# Mutating a nanobody against a pentapeptide repeat protein

The target is a pentapeptide repeat-containing protein from an unclassified Synechococcus, possibly just one domain of it.

Target sequence: ARLIGADLSRANLSQANLSGADLSEAKLSEANLSQANLSEADLSGANLSKANLSGANLSGADLSRADLRGANLRGAKLGGTNLKGANLWGAKLSPGWDQFADLKGAILPDGAIHP

Starting nanobody (both chains are numbered sequentially): QVQLVESGGGLVQAGGSLRLSCAASGRTFSRYAMAWFRQAPGKEREFVAAVSIHDRTEYADSVKGRFTISRDNAKNTVFLQMNSLKPEDTAVYYCAAGYVNYDLTSEEGYSYWGQGTQVTVSS

Backbone model:
């Protein structure tokens, strides 16, 4: 797909409709994705370190092995989101964020590894 | 796209048991929450039972202790075991699936619905 591995570091993608997009391995560090629709997007292996994902719809998205260190995920929809092996160290999240996402092997915001 | 097909309904006497099955096709089943809802004639559809992707379950108060929801991710199937059935359980039972973000008991989170299977409990 067109966006595999794309360099979108620090891009302003707030409120963008990226549902179903193939963004695997994209470089999105420090990107503004606030309130973006990323439902069912492939973000596997993407670099989202320090990205603003506040309020984003990540339902059903694949974030496996993604780098989310320091990302702002407050208010994000994470139902059915694949976060297997993702690195969430230092990420900011709303209470209850982990109830509906798949977290096996993820590094949690406090640095613990989810079993 | 997910297609959901229910089976196992039928006529049963009060006090009896039925097991409903819901086979799912299409996308990755294991990342959906799955639920059963039911609708009796002349009534609004109501929540019965749900199971999350982490196997956490919720039940309507009217069925607690009598009904059990379970899922088999290898077979893409969700089940509803219904014991100690009462005439009040008579309804069309619907299987539902979705990316639930907040509340397993609300219809809002379920995007995919089966066609329903009739359960009739005679007194």
């Amino acid at each position: 797909a067109r966006l595999i591995g794309a360099d979108l570091s620090r891009a302003n993608l707030s409120q963008a409709n990226l549902s179903g997009a193939d963004l695997s391995e994209a470089k999105l560090s420090e990107a503004n994705l606030s309130q973006a629709n990323l439902s069912e997007a492939d973000l596997s292996g993407a670099n989202l370190s320090k990205a603003n994902l506040s309020g984003a719809n990540l339902s059903g998205a694949d974030l496996s092995r993604a780098d989310l260190r320091g990302a702002n995920l407050r208010g994000a929809k994470l139902g059915g989101t694949n976060l297997k092996g993702a690195n969430l160290w230092g990420a900011k999240l709303s209470p209850g964020w982990d109830q509906f996402a798949d977290l096996k092997g993820a590094i949690l915001p406090d640095g613990a590894i989810h079993p | 796209q997910v297609q959901l097909v229910e089976s196992g309904g039928g006529l049963v006497q009060a006090g009896g048991s039925l097991r409903l099955s819901c086979a799912a096709s299409g996308r990755t089943f294991s990342r959906y929450a799955m639920a059963w809802f039911r609708q009796a004639p002349g009534k609004e559809r109501e929540f019965v039972a749900a199971v999350s992707i982490h196997d956490r379950t919720e039940y309507a108060d009217s069925v607690k202790g009598r009904f059990t929801i379970s899922r088999d991710n290898a077979k893409n199937t969700v089940f509803l075991q219904m014991n100690s059935l009462k005439p009040e359980d008579t309804a069309v039972y619907y299987c539902a699936a979705g990316y639930v973000n907040y509340d397993l008991t609300s219809e809002e989170g379920y995007s995919y619905w089966g066609q329903g299977t009739q359960v009739t409990v005679s007194s």

All structures and effects on binding described here come from a prediction model, not from laboratory experiments.

## Y to D at position 102, L to I at position 104

Both mutations lie in CDR3. The starting nanobody cannot be placed reliably on the target, so neither old residue has known contacts. Predicted binding is essentially unchanged. D102 and I104 only graze the target's F100, probably too lightly to matter, and the starting nanobody remains the parent sequence.

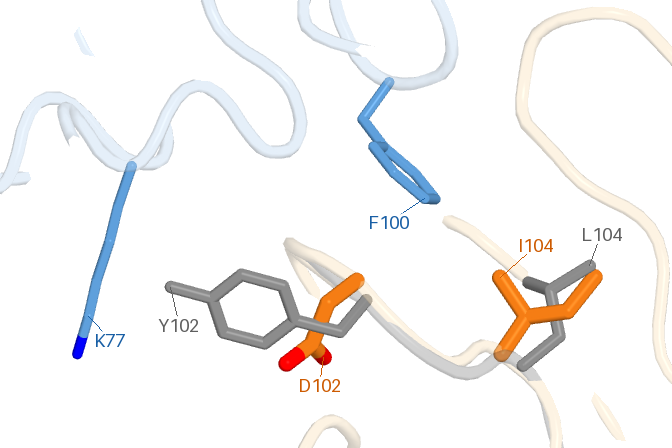
Y to D at position 102 and L to I at position 104, with old side chains in gray, new ones in orange and the target's K77 and F100 in blue. The close-ups each come from a single predicted structure, whose polar contacts are dashed; the text goes by what most predictions agree on, which may be fewer bonds.

## H to N at position 54, N to Q at position 101

H54 in CDR2 and N101 in CDR3 likewise have no established partners. Mutating them is predicted to boost binding greatly, and this design becomes the parent sequence.

N54 hydrogen-bonds to the backbone of the target's A101. Q101 lies against the target's K77 and hydrogen-bonds to S59 and the backbone of L78 and G79. Amides can both donate and accept hydrogen bonds, which may suit these exposed loops, though either mutation could account for the gain.

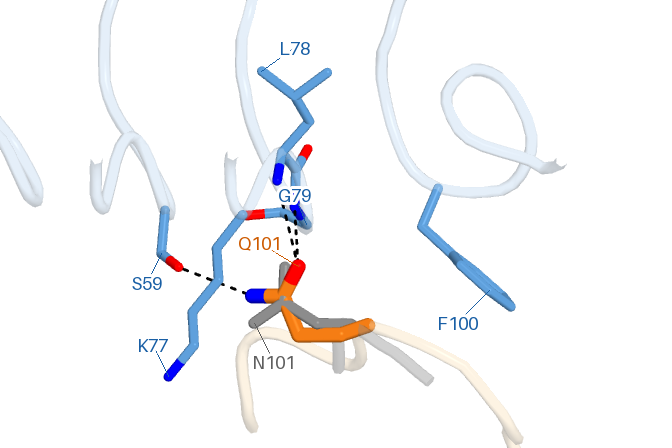
N to Q at position 101, with the target's S59, K77, L78, G79 and F100.

## Q to L at position 101, L to V at position 104

In CDR3, Q101 makes the hydrogen bonds just described, while L104 rests on the target's F100. This design is expected to reduce affinity sharply and is set aside. It has no dependable placement, plausibly because leucine's side chain cannot hydrogen-bond and the shorter valine may fall short of the target's ring.

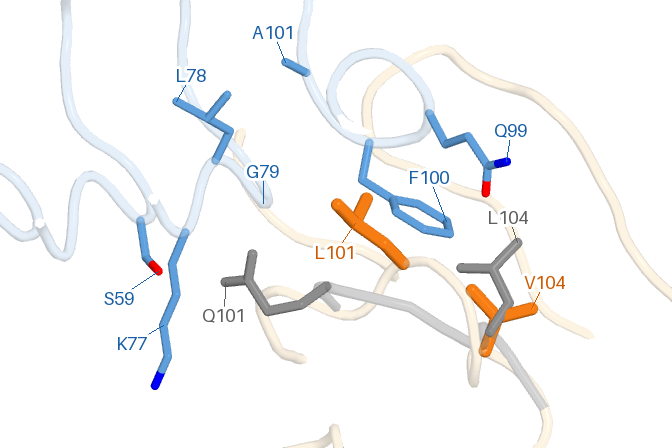
Q to L at position 101 and L to V at position 104, overlaid on the parent's pose with the target's S59, K77, L78, G79 and F100.

## R to N at position 31, V to S at position 100

R31 in CDR1 forms a salt bridge with the target's D62, hydrogen-bonds to the G60 backbone and leans on G80. V100 in CDR3 sits against the target's F100. The mutations are expected to hurt badly, so the parent stays. The model cannot settle on a complex, perhaps because a charge pair and a hydrophobic contact are removed together.

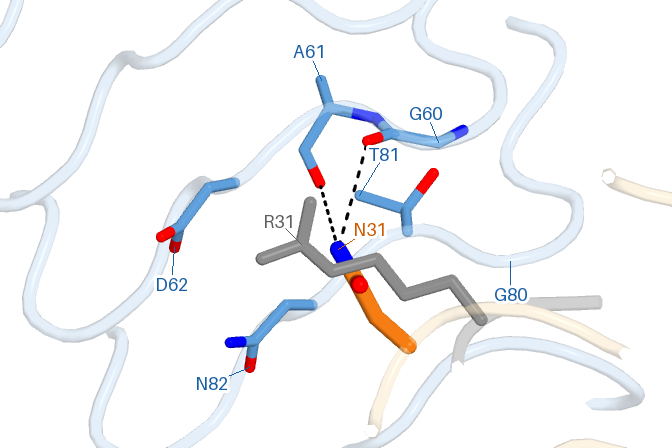
R to N at position 31, with the target's G60, A61, D62, G80, T81 and N82.

## R to M at position 56, Y to R at position 102, D to M at position 103

R56 in CDR2 hydrogen-bonds to the backbone of the target's Q99. In CDR3, Y102 brushes the target's Q99 and F100, and D103 brushes F100. By the score, this design is far inferior and is dropped. No reliable pose emerges. Methionine cannot replace R56's hydrogen bond, but the altered shape and charge of CDR3 could also be responsible.

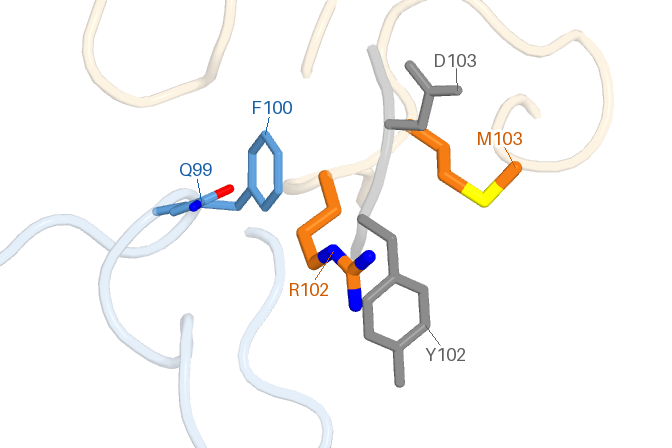
Y to R at position 102 and D to M at position 103, overlaid on the parent's pose with the target's Q99 and F100.

## R to N at position 31, Y to W at position 99, V to S at position 100

Y99 in CDR3 hydrogen-bonds to the target's E40 and covers S59, G60 and G79. R31 pairs with the target's D62, and V100 meets its F100. The combination is predicted to diminish binding severely, leaving the parent in place. Docking is again uncertain. The mutations at 31 and 100 already did this together, so little can be concluded about tryptophan.

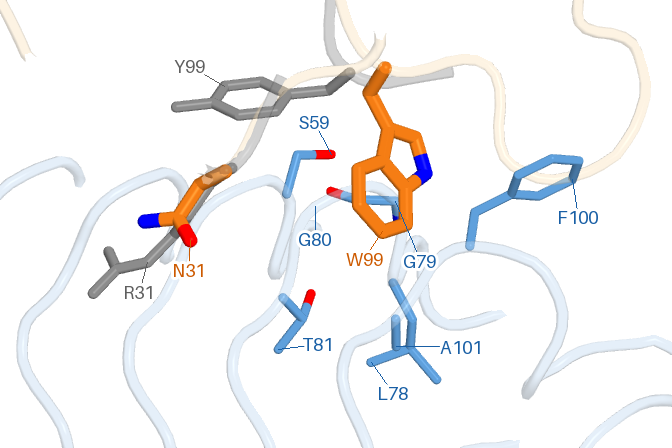
Y to W at position 99 and R to N at position 31, overlaid on the parent's pose with the target's S59, G79, G80 and F100.

## R to N at position 31, Y to F at position 99, Q to N at position 101

In the parent, R31 reaches the target's D62, Y99 bonds to E40, and Q101 bonds to S59, L78 and G79. This design is expected to reduce affinity and is not kept.

N101 preserves glutamine's contacts. N31 rests on the target's G80 and bonds to its backbone, but loses G60 and D62. F99, lacking a hydroxyl, cannot hydrogen-bond to E40. These combined losses are a likely explanation.

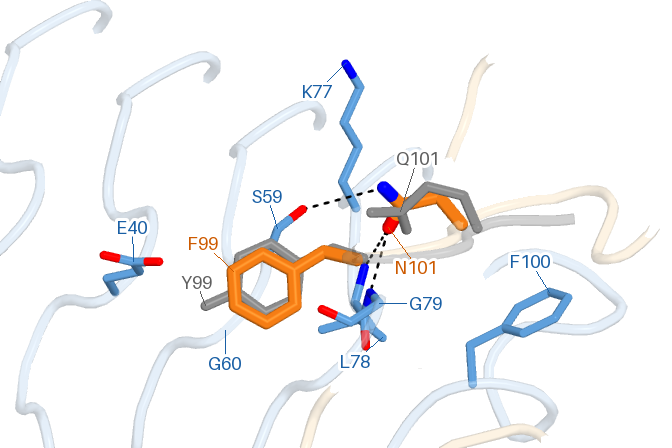
Y to F at position 99 and Q to N at position 101, with the target's E40, S59, G60, K77, L78 and G79.

## R to N at position 31, Y to F at position 99, V to P at position 100

The old residues engage the target through D62 and G60 (R31), E40 (Y99) and F100 (V100). Replacing them is expected to hurt, and the parent is retained.

F99 keeps its packing without the hydrogen bond, while N31 and P100 merely skim the surface. The nanobody's Y32 gains a bond to the target's E40, but N54 and R56 lose their bonds to its backbone. Proline may reshape CDR3 enough to shift the nanobody.

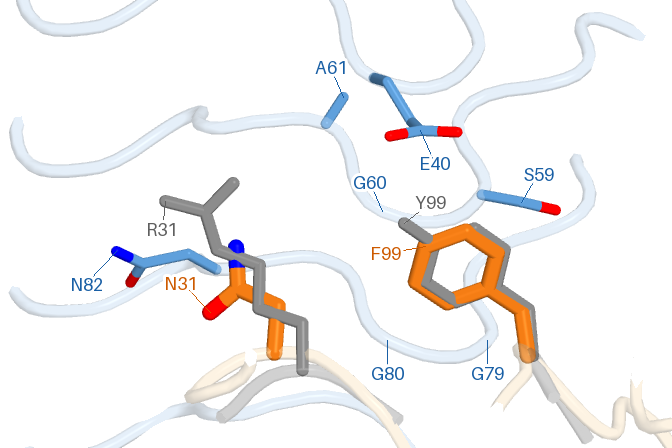
Y to F at position 99 and R to N at position 31, with the target's E40, S59, G60, A61, G80 and N82.

## R to K at position 31, Y to F at position 102, D to M at position 103

R31 holds the target's G60 and D62, whereas Y102 and D103 sit at the fringe of its F100. A steep drop in binding is predicted, and the design is discarded. It has no trustworthy pose. Lysine keeps the charge but offers fewer hydrogen-bonding options, and M103 may disturb CDR3. The contacts cannot separate these possibilities.

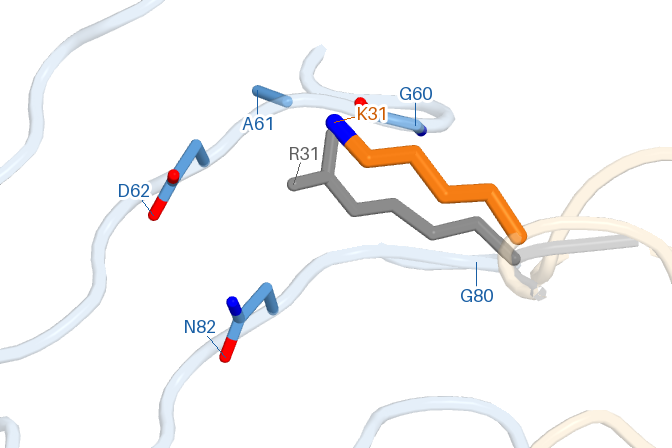
R to K at position 31, overlaid on the parent's pose with the target's G60, A61, D62, G80 and N82.

## T to K at position 28, R to Q at position 31, Y to F at position 99

T28 in CDR1 has no consistent partner, R31 pairs with the target's D62, and Y99 bonds to E40. This design is superior by the score and becomes the parent sequence.

K28 lies along the target's E40 and hydrogen-bonds to the G60 backbone. Q31 bonds to the backbone of G60, A61 and G80 and contacts N82. These gains apparently outweigh the loss of F99's hydrogen bond and two salt bridges, from R31 to the target's D62 and from R27 to its E40. Glutamine's extra length may let it reach more backbone than asparagine does.

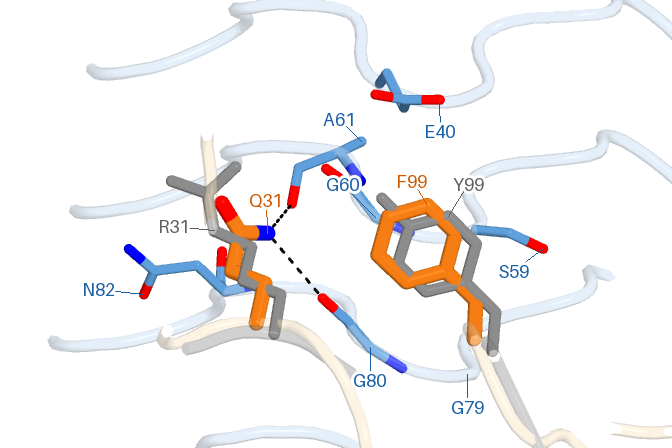
R to Q at position 31 and Y to F at position 99, with the target's E40, S59, G60, A61, G80 and N82.

## I to L at position 53, F to Y at position 99

I53 in CDR2 nestles against the target's G80, F100, A101 and D102, and F99 covers E40, S59 and G60. The pair is expected to enhance affinity, and both mutations are carried forward.

L53 keeps the same neighbors, while Y99 restores the hydrogen bond to the target's E40. Elsewhere, R56 gains contact with the target's F100 and Q31 loses its contact with N82. The restored hydroxyl is the simplest explanation, although leucine may contribute.

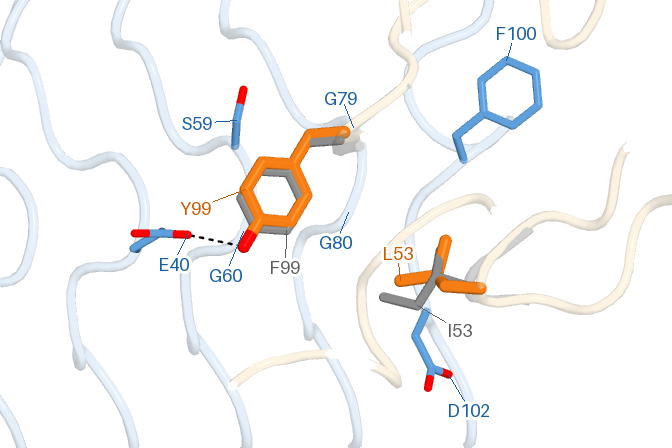
I to L at position 53 and F to Y at position 99, with the target's E40, S59, G60, G80, F100 and D102.

## Y to R at position 32, Y to R at position 102

Y32 in CDR1 just reaches the target's E40, and Y102 is similarly peripheral to its Q99 and F100. This design is predicted to diminish binding greatly, so the parent stands. The model finds no convincing complex, which the loss of such light contacts does not explain.

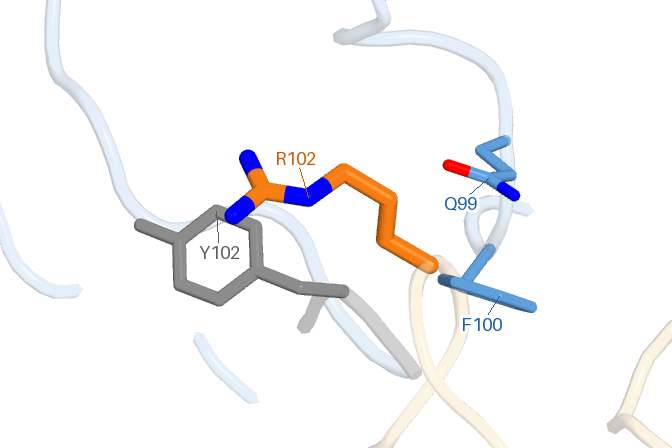
Y to R at position 102, overlaid on the parent's pose with the target's Q99 and F100.

## Y to R at position 32, R to S at position 56, G to E at position 109

Y32 grazes the target's E40. R56 bonds to the target's Q99 backbone and rests against Q99 and F100, while G109 in CDR3 makes no lasting contact. Together the mutations are expected to help, giving a new parent sequence.

R32 forms a salt bridge with the target's E40, and neither S56 nor E109 engages the target. L53 loses contact with the target's D102, and N54 loses a bond to the Q99 backbone. The new charge pair probably outweighs these losses. Since R32 is accommodated here, R102 is the likelier cause of the previous design's drop.

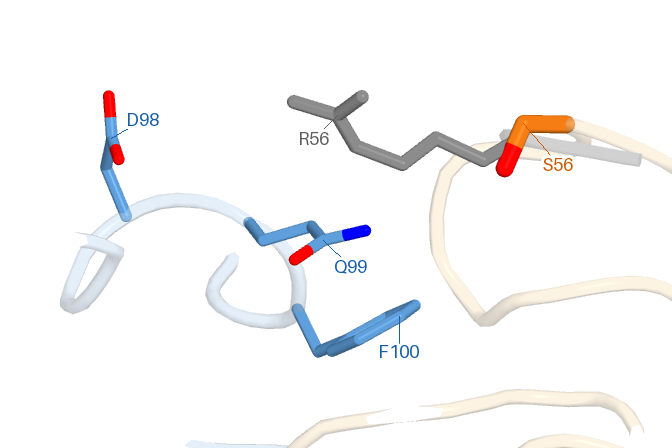
R to S at position 56, with the target's D98, Q99 and F100.

## S to L at position 52, Y to S at position 99, D to Y at position 103

S52 in CDR2 and D103 only brush the target's F100, while Y99 bonds to E40 and covers S59 and G60. The design is far inferior by the score and is not adopted. Its placement is unresolved. Serine likely lacks tyrosine's reach and flat packing surface, and the two bulkier residues may add crowding.

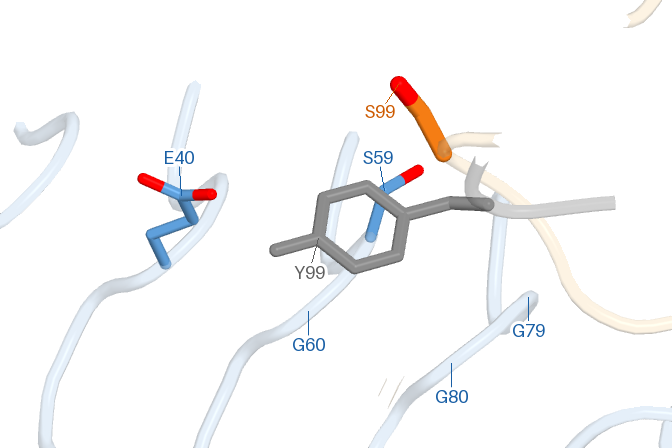
Y to S at position 99, overlaid on the parent's pose with the target's E40, S59, G60, G79 and G80.

## Y to W at position 102, D to I at position 103

Both old residues touch the target's F100 lightly, and Y102 also skims Q99. Mutating them is expected to reduce affinity drastically, and the parent is unchanged. No clear pose remains. The contacts offer little explanation, but these residues may support the CDR3 shape that positions Y99 and Q101.

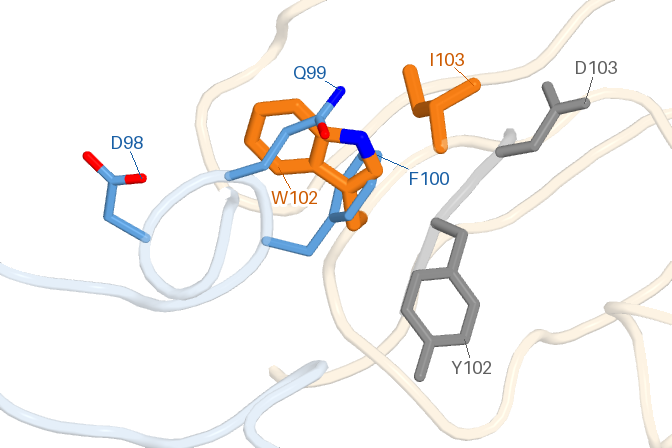
Y to W at position 102 and D to I at position 103, overlaid on the parent's pose with the target's D98, Q99 and F100.

## R to F at position 32, N to D at position 54

R32 pairs with the target's E40, and N54 bonds to the A101 backbone. This design is expected to hurt considerably and is left behind. Neither new residue holds a contact. Phenylalanine cannot form a salt bridge, while aspartate loses the amide's hydrogen-bond donor and may be repelled by the target's nearby D102.

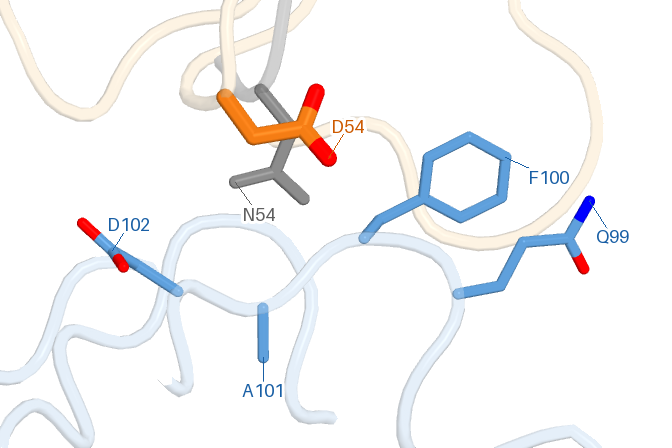
N to D at position 54, with the target's Q99, F100, A101 and D102.

## The final design

The best design is the parent that gained R32, S56 and E109. It also carries K28, Q31, L53, N54 and Q101, with Y99 restored. Its interface is modelled confidently, and it is predicted to bind far better than the starting nanobody.

Final sequence: QVQLVESGGGLVQAGGSLRLSCAASGRKFSQRAMAWFRQAPGKEREFVAAVSLNDSTEYADSVKGRFTISRDNAKNTVFLQMNSLKPEDTAVYYCAAGYVQYDLTSEEEYSYWGQGTQVTVSS

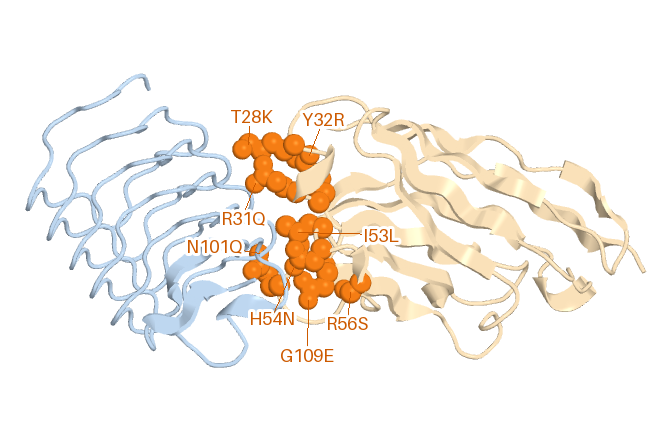
The whole final complex, with the target in pale blue, the nanobody in pale orange and side chains that differ from the start as orange spheres.

## What the target wants from a binder

Around the target's acidic E40, the predictions favor positive side chains at nanobody positions 28 and 32, and tyrosine at 99, whose ring covers S59 and G60 while its hydroxyl bonds to E40. For the target's exposed loop backbone, they favor amides: Q31 for G60, A61 and G80, N54 for A101, and Q101 for L78 and G79. The target's F100 suits the hydrophobic side chains of L53, V100 and L104. The original arginines at 31 and 56 appear replaceable.

The predictions disfavor designs that remove the amide at 54 or 101, put asparagine at 31, replace R32 with phenylalanine, or put serine at 99 or 100. They also favor leaving the nanobody's Y102 and D103 alone, despite their faint contacts. Because every design changes several residues, these preferences are inferred from combinations rather than established one by one.